# Substitutions in an antibody Fv against a Silvimonas DUF4440 protein

The target was a DUF4440 domain-containing protein from Silvimonas. Its site was largely helical, with adjoining strands and loops.

Target sequence: MPDLSDAALYAHLIELETTLHRPVVRQDAVKVGALLDDGFTEIGRSGRTWDKAAMLHELMAQRDAPTVYADEFRFKRLAPAIALLTYRSAALASDGTLSLHALRSSVWRQAGLGWQMVFHQGTPTAPFVANLPAG

Starting Fv: VH: QVQLVQSGAEVKKPGSSVKVSCKASGGSFTRNVYRISWVRQAPGQGLEWMGGIVPLFGYTNYAQKFQGRVTITADESTSTAYMELSSLRSEDTAVYYCARKNFTLGIYVWGQGTTVTVSS VL: DIQMTQSPSSVSTSVGDRVTITCRASQDNINLMAWYQQKPGKAPKLLIYDAFILYSGVPSRFSGSGSGTDFTLTISTLQPEDFATYYCQQSDVFLLTFGGGTKVDIK

A model of the two together, with the target as the first chain:
Amino acid sequence: MPDLSDAALYAHLIELETTLHRPVVRQDAVKVGALLDDGFTEIGRSGRTWDKAAMLHELMAQRDAPTVYADEFRFKRLAPAIALLTYRSAALASDGTLSLHALRSSVWRQAGLGWQMVFHQGTPTAPFVANLPAG
Amino acid sequence: QVQLVQSGAEVKKPGSSVKVSCKASGGSFTRNVYRISWVRQAPGQGLEWMGGIVPLFGYTNYAQKFQGRVTITADESTSTAYMELSSLRSEDTAVYYCARKNFTLGIYVWGQGTTVTVSS
Amino acid sequence: DIQMTQSPSSVSTSVGDRVTITCRASQDNINLMAWYQQKPGKAPKLLIYDAFILYSGVPSRFSGSGSGTDFTLTISTLQPEDFATYYCQQSDVFLLTFGGGTKVDIK
């Protein structure tokens, strides 16, 4: 990707972040691997720490992963090739109810022609009402 | 579900302009609508992307074919995006759609379409 | 920009036939293909998203396959209501890109 304005990068990173939420993608080690930096780390909602290999292993082993709802994305460019994305997330059940509410942060870094997630953290939070139905 | 509701059909003369609206019903525009795209389809033709906007920033990008004739805007207070096409020609007769992405499913949600007829 | 080459541009076929429509993206990217059906005078109707997933209410005779740059929509046993035009669609970060369409007509 060429140098992007803040607005363009904001839209791009929301696309990439939410791509990682979709079940078809999460089961695809090539696609997930392309979006994660080789040094990727995550602190999950439980406080557990993950690296890239552990994350890929966990995703490939998942069955019946819940649909991820997300809203209230916020963006800050920290450096020309580094950006912070924050948002709210929850697991969305088939009946429309939310659970596992979290505040999320992701650090993205430009890598060649694309962007890769370097760090992700989820923090449990109080239940919230979705701003709009799933989407 | 967020619905996209477009303004009604228009009949225009060559050389004039048309402005089509696209209202996101059911919620906050800036919190849940990160991009609005505009796509048109002339009779018997395929789907043609015209451009889009990131409402929070007012950032627009346009297909080269429409550069200079199309203006896309957004009004956060009314949850409405607009597409204005100027210097209309008969070949601009088409159905004009707005669309946004549903990031939970990774699909696009489309407005109902607005027929614009340019009669000479 | 990503360009989508959809083929064939049209096909004449009969009820009961298997129909295969392909799209090739000019670049490999992480975005997944969507497929739409459109009948005259109607808005496009989503059939398949994420390359493989049937949208709610879409008959199981429709299926999607492919990866990377090459994607396929298959109608296993064509029904009378399936005569329509089909479009593939992919989004890049800033673009909503469509294939040129495939018109499926009665023979």

Residues are numbered sequentially along each chain. The site's helical part included target Ala7, Ala8, Tyr10, Ile14, Glu15 and Val24. A strand supplied Val68 to Asp71, and loops supplied Arg22, Phe73 and residues near the C-terminus.

All structures, and all effects on binding, were computed rather than measured. Each variant was made from, and compared with, the best design so far, called the template.

## 1. Light-chain D50Q

Light-chain D50Q was predicted to render the Fv far less potent at binding than the template. Asp50, in CDR-L2, had rested against target Arg22 and Val24 and formed a salt bridge with the arginine. With glutamine, the complex could not be modelled reliably. A neutral amide cannot replace that charge pairing, which probably explained the loss. Asp50 was kept.

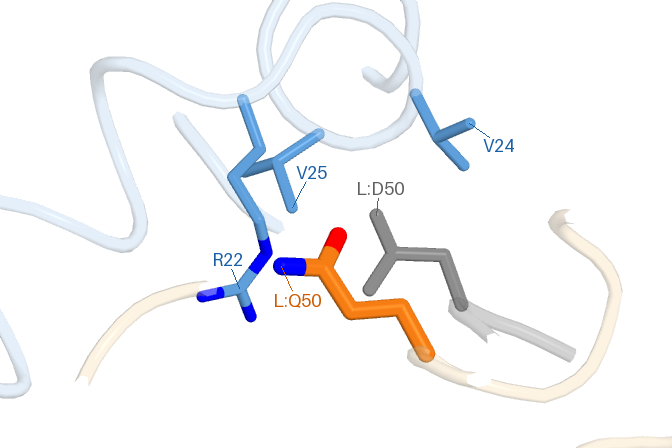
Light-chain D50Q laid onto the template's pose near target Arg22, Val24 and Val25, with the old side chain gray, the new one orange and target residues blue. The close-ups each come from a single predicted structure, whose polar contacts are dashed; the discussion ignores those that don't recur across predictions.

## 2. Heavy-chain N102S

Carrying heavy-chain N102S, the Fv was expected to attach much less firmly. Asn102, in CDR-H3, had only brushed target Ala134 and Gly135, yet the shorter serine left no dependable binding arrangement. Such faint contacts did not explain so large an effect. The template was unchanged.

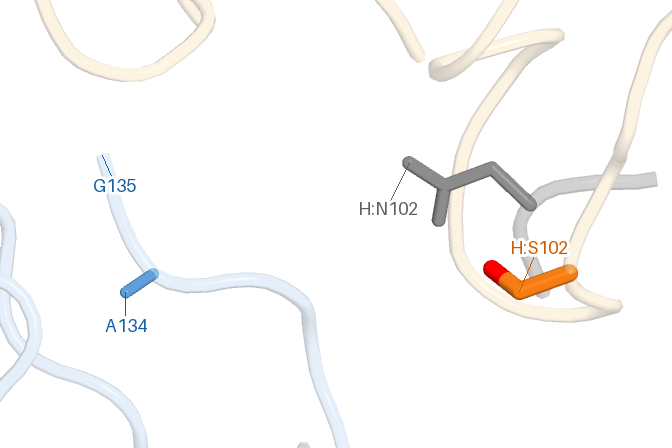
Heavy-chain N102S beside target Ala134 and Gly135.

## 3. Heavy-chain G106Y

Heavy-chain G106Y left predicted affinity far lower. Gly106, in CDR-H3, had grazed target Arg22, and the tyrosine variant could not be placed with confidence. The loop may have needed glycine's small size or backbone freedom. The substitution was dropped.

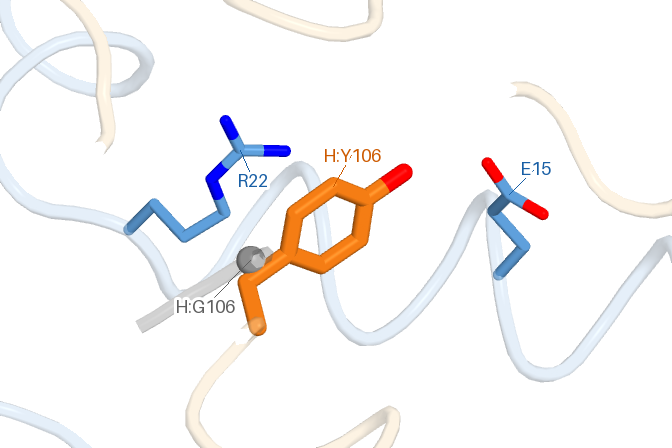
Heavy-chain G106Y near target Glu15 and Arg22.

## 4. Heavy-chain Y59I

With heavy-chain Y59I, the Fv ended up binding far worse in the model. Tyr59, in CDR-H2, had covered target Ala7 and Ala8, whereas isoleucine gave no trustworthy complex. Alanines leave a shallow helix surface, which plausibly suited a flat ring better than a beta-branched side chain. Tyr59 stayed.

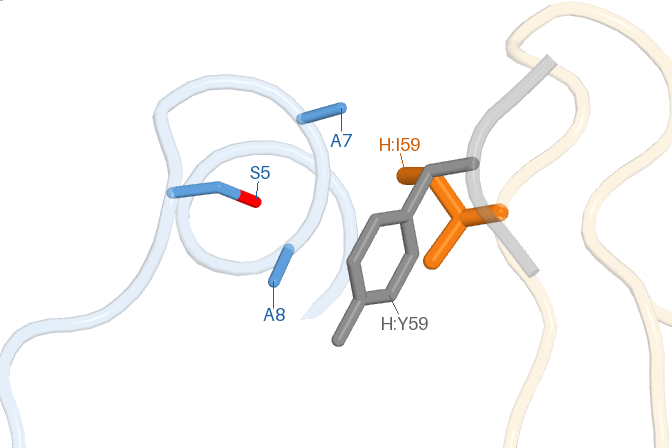
Heavy-chain Y59I with target Ser5, Ala7 and Ala8.

## 5. Light-chain F94I

Relative to the template, light-chain F94I weakened the computed association. Phe94, in CDR-L3, had leaned on target Ala8, while isoleucine made no lasting contact. Elsewhere, heavy-chain Val33 gained packing against target Phe73, and heavy-chain Tyr59 against target Ala11. These gains apparently did not compensate, and the variant was set aside.

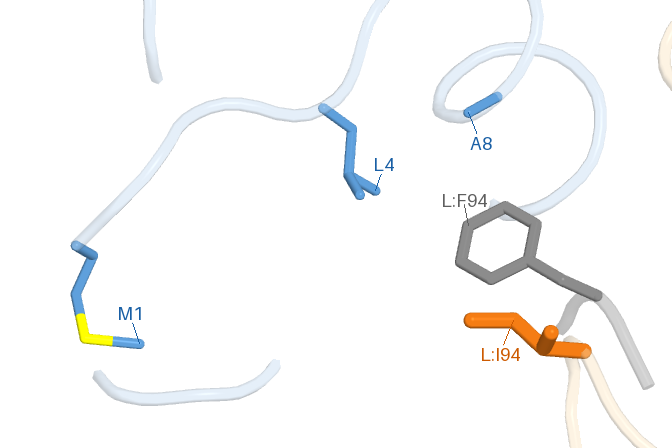
Light-chain F94I with target Met1, Leu4 and Ala8.

## 6. Heavy-chain K101Q

The heavy-chain K101Q variant was predicted to bind far worse than the template. Lys101, in CDR-H3, had formed a salt bridge with target Glu15, and no reliable complex emerged with glutamine. This suggested that the position needed a positive charge, with polarity alone falling short. Lys101 was retained.

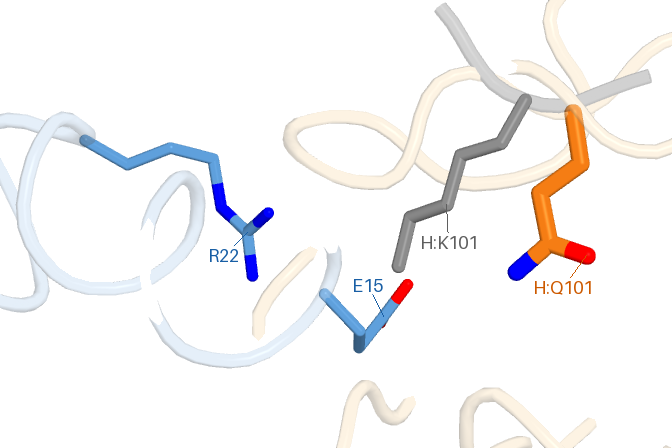
Heavy-chain K101Q laid onto the template's pose near target Glu15 and Arg22.

## 7. Heavy-chain F103R

Heavy-chain F103R rendered the modelled Fv much less potent at binding. Phe103, in CDR-H3, had nestled against target Ile14 and Thr18, but the arginine variant found no convincing fit. A charged group was probably ill suited to this largely nonpolar patch, and nearby target Arg22 may have repelled it. Phe103 remained.

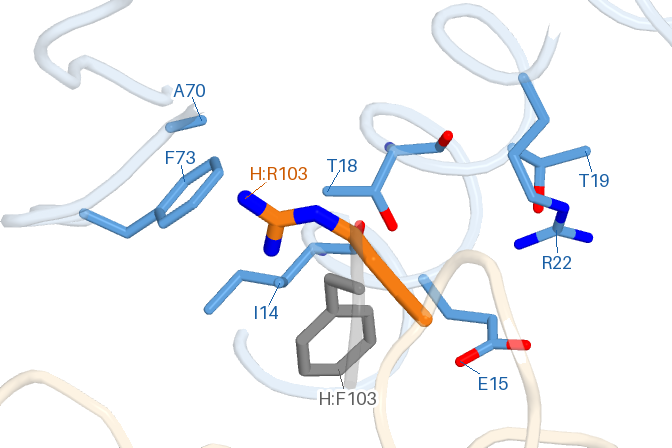
Heavy-chain F103R laid onto the template's pose among target residues including Ile14, Thr18, Arg22 and Phe73.

## 8. Light-chain F94L

Carrying light-chain F94L, the Fv was expected to attach more firmly. Leucine gave up phenylalanine's contact with target Ala8 and made no persistent one of its own. Meanwhile, heavy-chain Phe29 gained packing against target Leu132, and heavy-chain Tyr59 against target Ala11.

The Ala11 contact had also appeared with isoleucine, so it could not alone explain the gain. Leucine branches farther from the backbone and may have fitted the loop better, helping indirectly. This variant became the template.

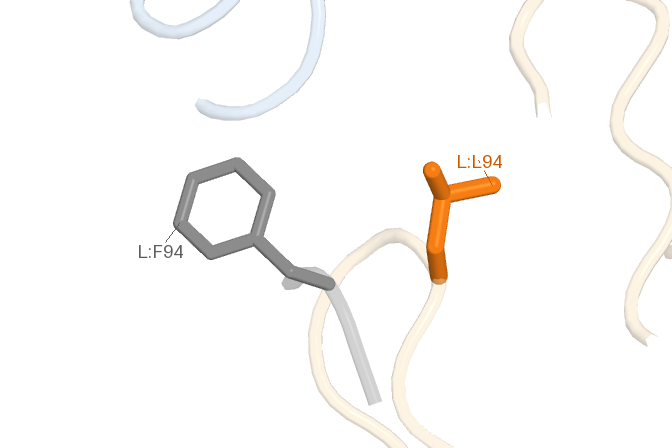
Light-chain F94L, with the earlier Fv laid onto the new pose.

## 9. Heavy-chain T104V

Heavy-chain T104V left computed affinity much lower. Thr104, in CDR-H3, had lightly touched target Arg22, Thr67, Val68, Tyr69, Leu92 and Ala134, whereas valine settled against Tyr69. Both packing contacts gained with light-chain F94L disappeared, as did a hydrogen bond from heavy-chain Arg35 to the backbone of target Ala11. Exchanging a hydroxyl for a methyl may have favored local packing at the expense of the wider fit. Thr104 was kept.

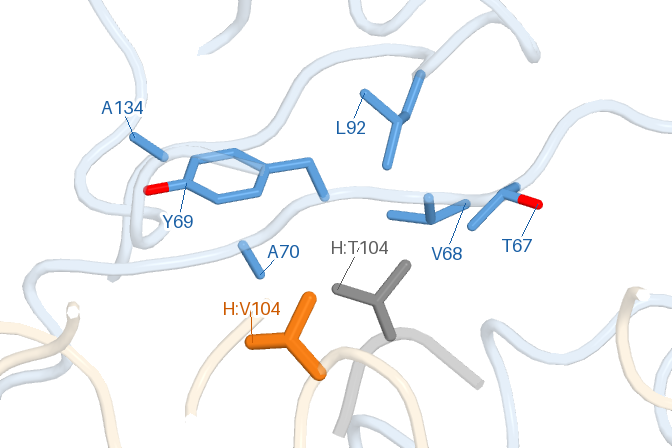
Heavy-chain T104V with target Thr67 to Ala70, Leu92 and Ala134.

## 10. Heavy-chain S28D

With heavy-chain S28D, predicted binding ended up far worse. Ser28, in CDR-H1, had skimmed target Leu132. Aspartate also reached Pro133 and Ala134, just as faintly, while heavy-chain Phe29 lost its packing against Leu132. A carboxylate may have been costly beside this nonpolar stretch. The template stood.

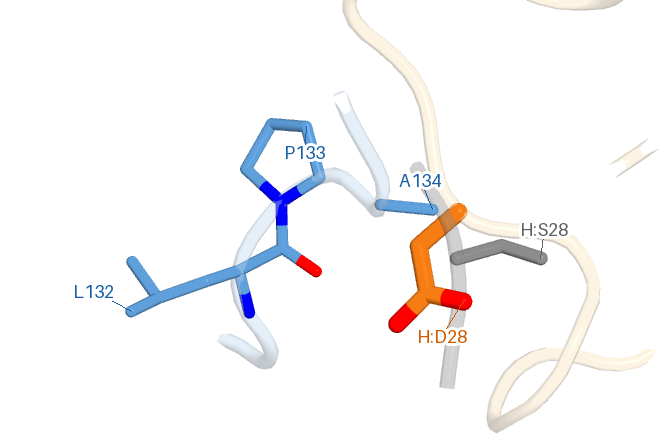
Heavy-chain S28D beside target Leu132, Pro133 and Ala134.

## 11. Light-chain I30V

Light-chain I30V weakened the modelled association relative to the template. Ile30, in CDR-L1, had fitted against target Leu16, Thr19 and Leu35. Valine, one carbon smaller, no longer reached Leu16 and probably underfilled the patch. Heavy-chain Phe29 also left target Leu132, and heavy-chain Arg35 and Asn102 lost hydrogen bonds to the target backbone at Ala11 and Gly135, respectively. Ile30 stayed.

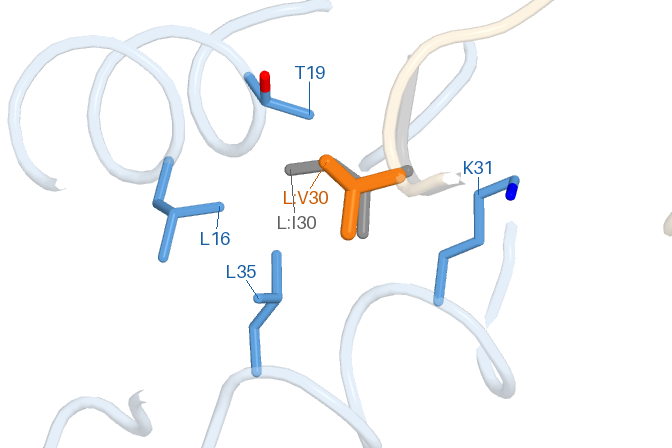
Light-chain I30V with target Leu16, Thr19, Lys31 and Leu35.

## 12. Heavy-chain G106D

The heavy-chain G106D variant was predicted to bind far worse than the template. Although glycine had lain just within reach of target Arg22, aspartate made no stable target contact, and the Fv shifted. Heavy-chain Thr104 gained packing against target Ala70, but heavy-chain Arg35 lost its salt bridge to target Glu15. The hydrogen bonds to the target backbone at Ala11 and Gly135 also disappeared.

Together with the tyrosine result, this suggested little tolerance for a sizeable side chain, even one with a complementary charge. Gly106 was retained.

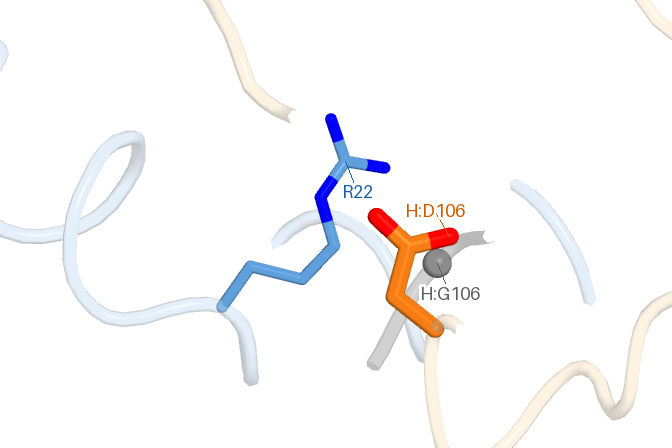
Heavy-chain G106D with target Arg22.

## 13. Heavy-chain Y59L

Heavy-chain Y59L was predicted to render the Fv less potent at binding. Leucine kept tyrosine's contacts with target Ala7 and Ala8 but missed Ala11. Heavy-chain Asn32 gained a hydrogen bond to the backbone of target Glu72, while heavy-chain Phe29 came away from target Leu132. Leucine seemed better tolerated than isoleucine had been, but the ring apparently covered the helix best. Tyr59 remained.

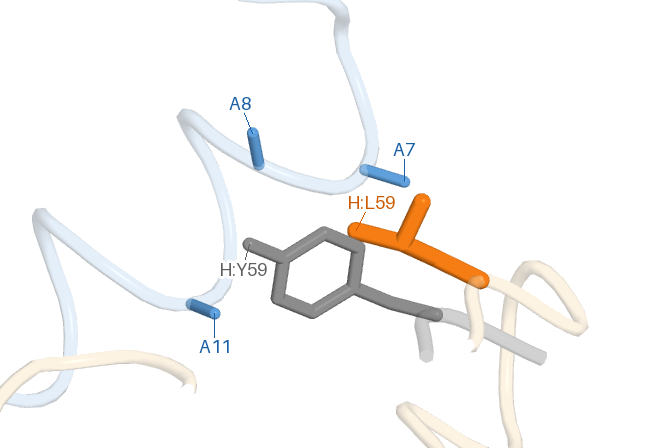
Heavy-chain Y59L with target Ala7, Ala8 and Ala11.

## 14. Heavy-chain F57V

Carrying heavy-chain F57V, the Fv was expected to attach more firmly. At this CDR-H2 position, valine rested against target Ala7 and Tyr10, as phenylalanine had. Heavy-chain Asn32 gained a hydrogen bond to the backbone of target Asn131, while those from heavy-chain Arg35 and Asn102 to target Ala11 and Gly135 were lost. A compact hydrophobic residue may have seated more easily, though the contacts did not settle the cause. This variant became the template.

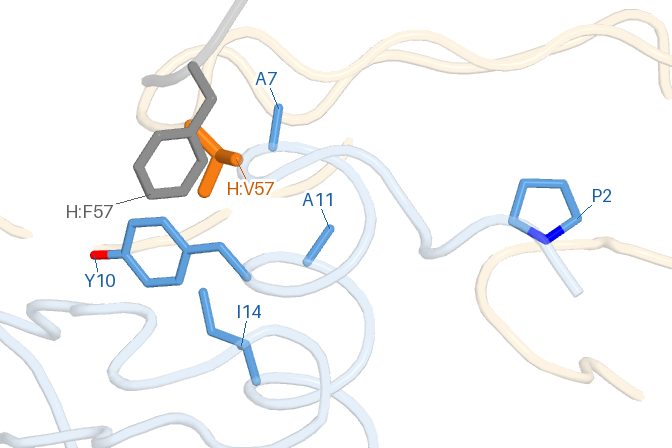
Heavy-chain F57V with target Pro2, Ala7, Tyr10, Ala11 and Ile14.

## 15. Heavy-chain F29R

Heavy-chain F29R left predicted affinity about where it was. In this template, Phe29 of CDR-H1 no longer held a consistent target contact, and arginine only grazed target Asn131, which may explain the tolerance. Hydrogen bonds from heavy-chain Asn32 to target Asn131 and from light-chain Asn31 to target Glu15 were lost without evident cost. The substitution was not carried forward.

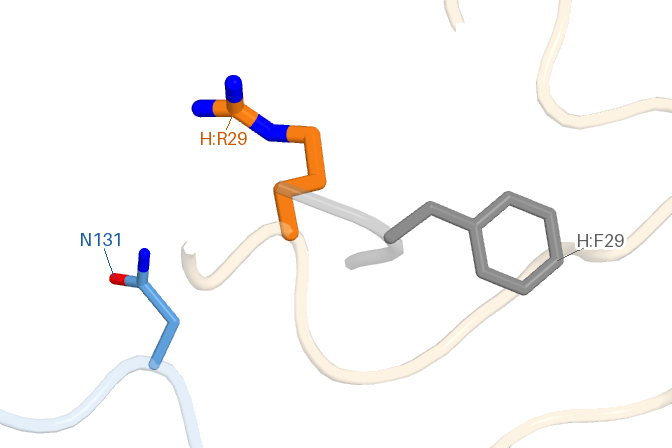
Heavy-chain F29R near target Asn131, with the template laid onto the new pose.

## The resulting design

The best design combined light-chain F94L and heavy-chain F57V. It was predicted to bind far better than the starting Fv, with a confidently modelled interface.

Final Fv: VH: QVQLVQSGAEVKKPGSSVKVSCKASGGSFTRNVYRISWVRQAPGQGLEWMGGIVPLVGYTNYAQKFQGRVTITADESTSTAYMELSSLRSEDTAVYYCARKNFTLGIYVWGQGTTVTVSS VL: DIQMTQSPSSVSTSVGDRVTITCRASQDNINLMAWYQQKPGKAPKLLIYDAFILYSGVPSRFSGSGSGTDFTLTISTLQPEDFATYYCQQSDVLLLTFGGGTKVDIK

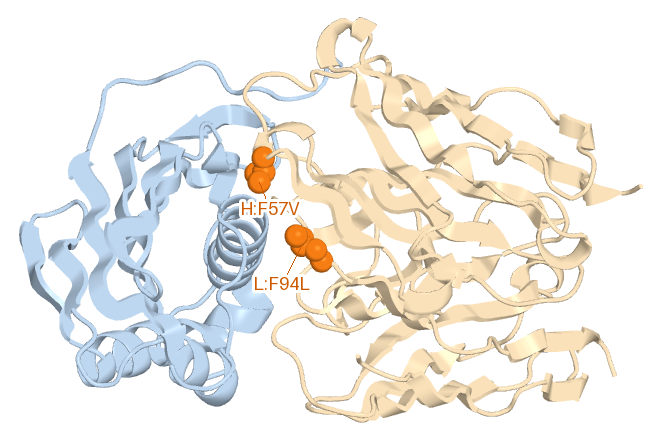
The final complex, with the target pale blue, the Fv pale orange, and the light-chain F94L and heavy-chain F57V side chains as orange spheres.

## What this target wants

The predictions favored two charge pairs: heavy-chain Lys101 with target Glu15, and light-chain Asp50 with target Arg22. Around these, they favored aromatic rings at heavy-chain Tyr59, over the target's alanines, and heavy-chain Phe103, against target Ile14 and Thr18. Light-chain Ile30 supplied the reach to target Leu16. Light-chain Leu32, Phe52 and Ile53 surrounded target Val24 but were not varied.

Smaller hydrophobic residues were favored at heavy-chain 57 (valine) and light-chain 94 (leucine, but not isoleucine). The predictions argued against neutralizing either salt bridge, placing aspartate at heavy-chain 28 or arginine at heavy-chain 103, and treating heavy-chain Asn102, Thr104 and Gly106 as free to change merely because their target contacts looked slight.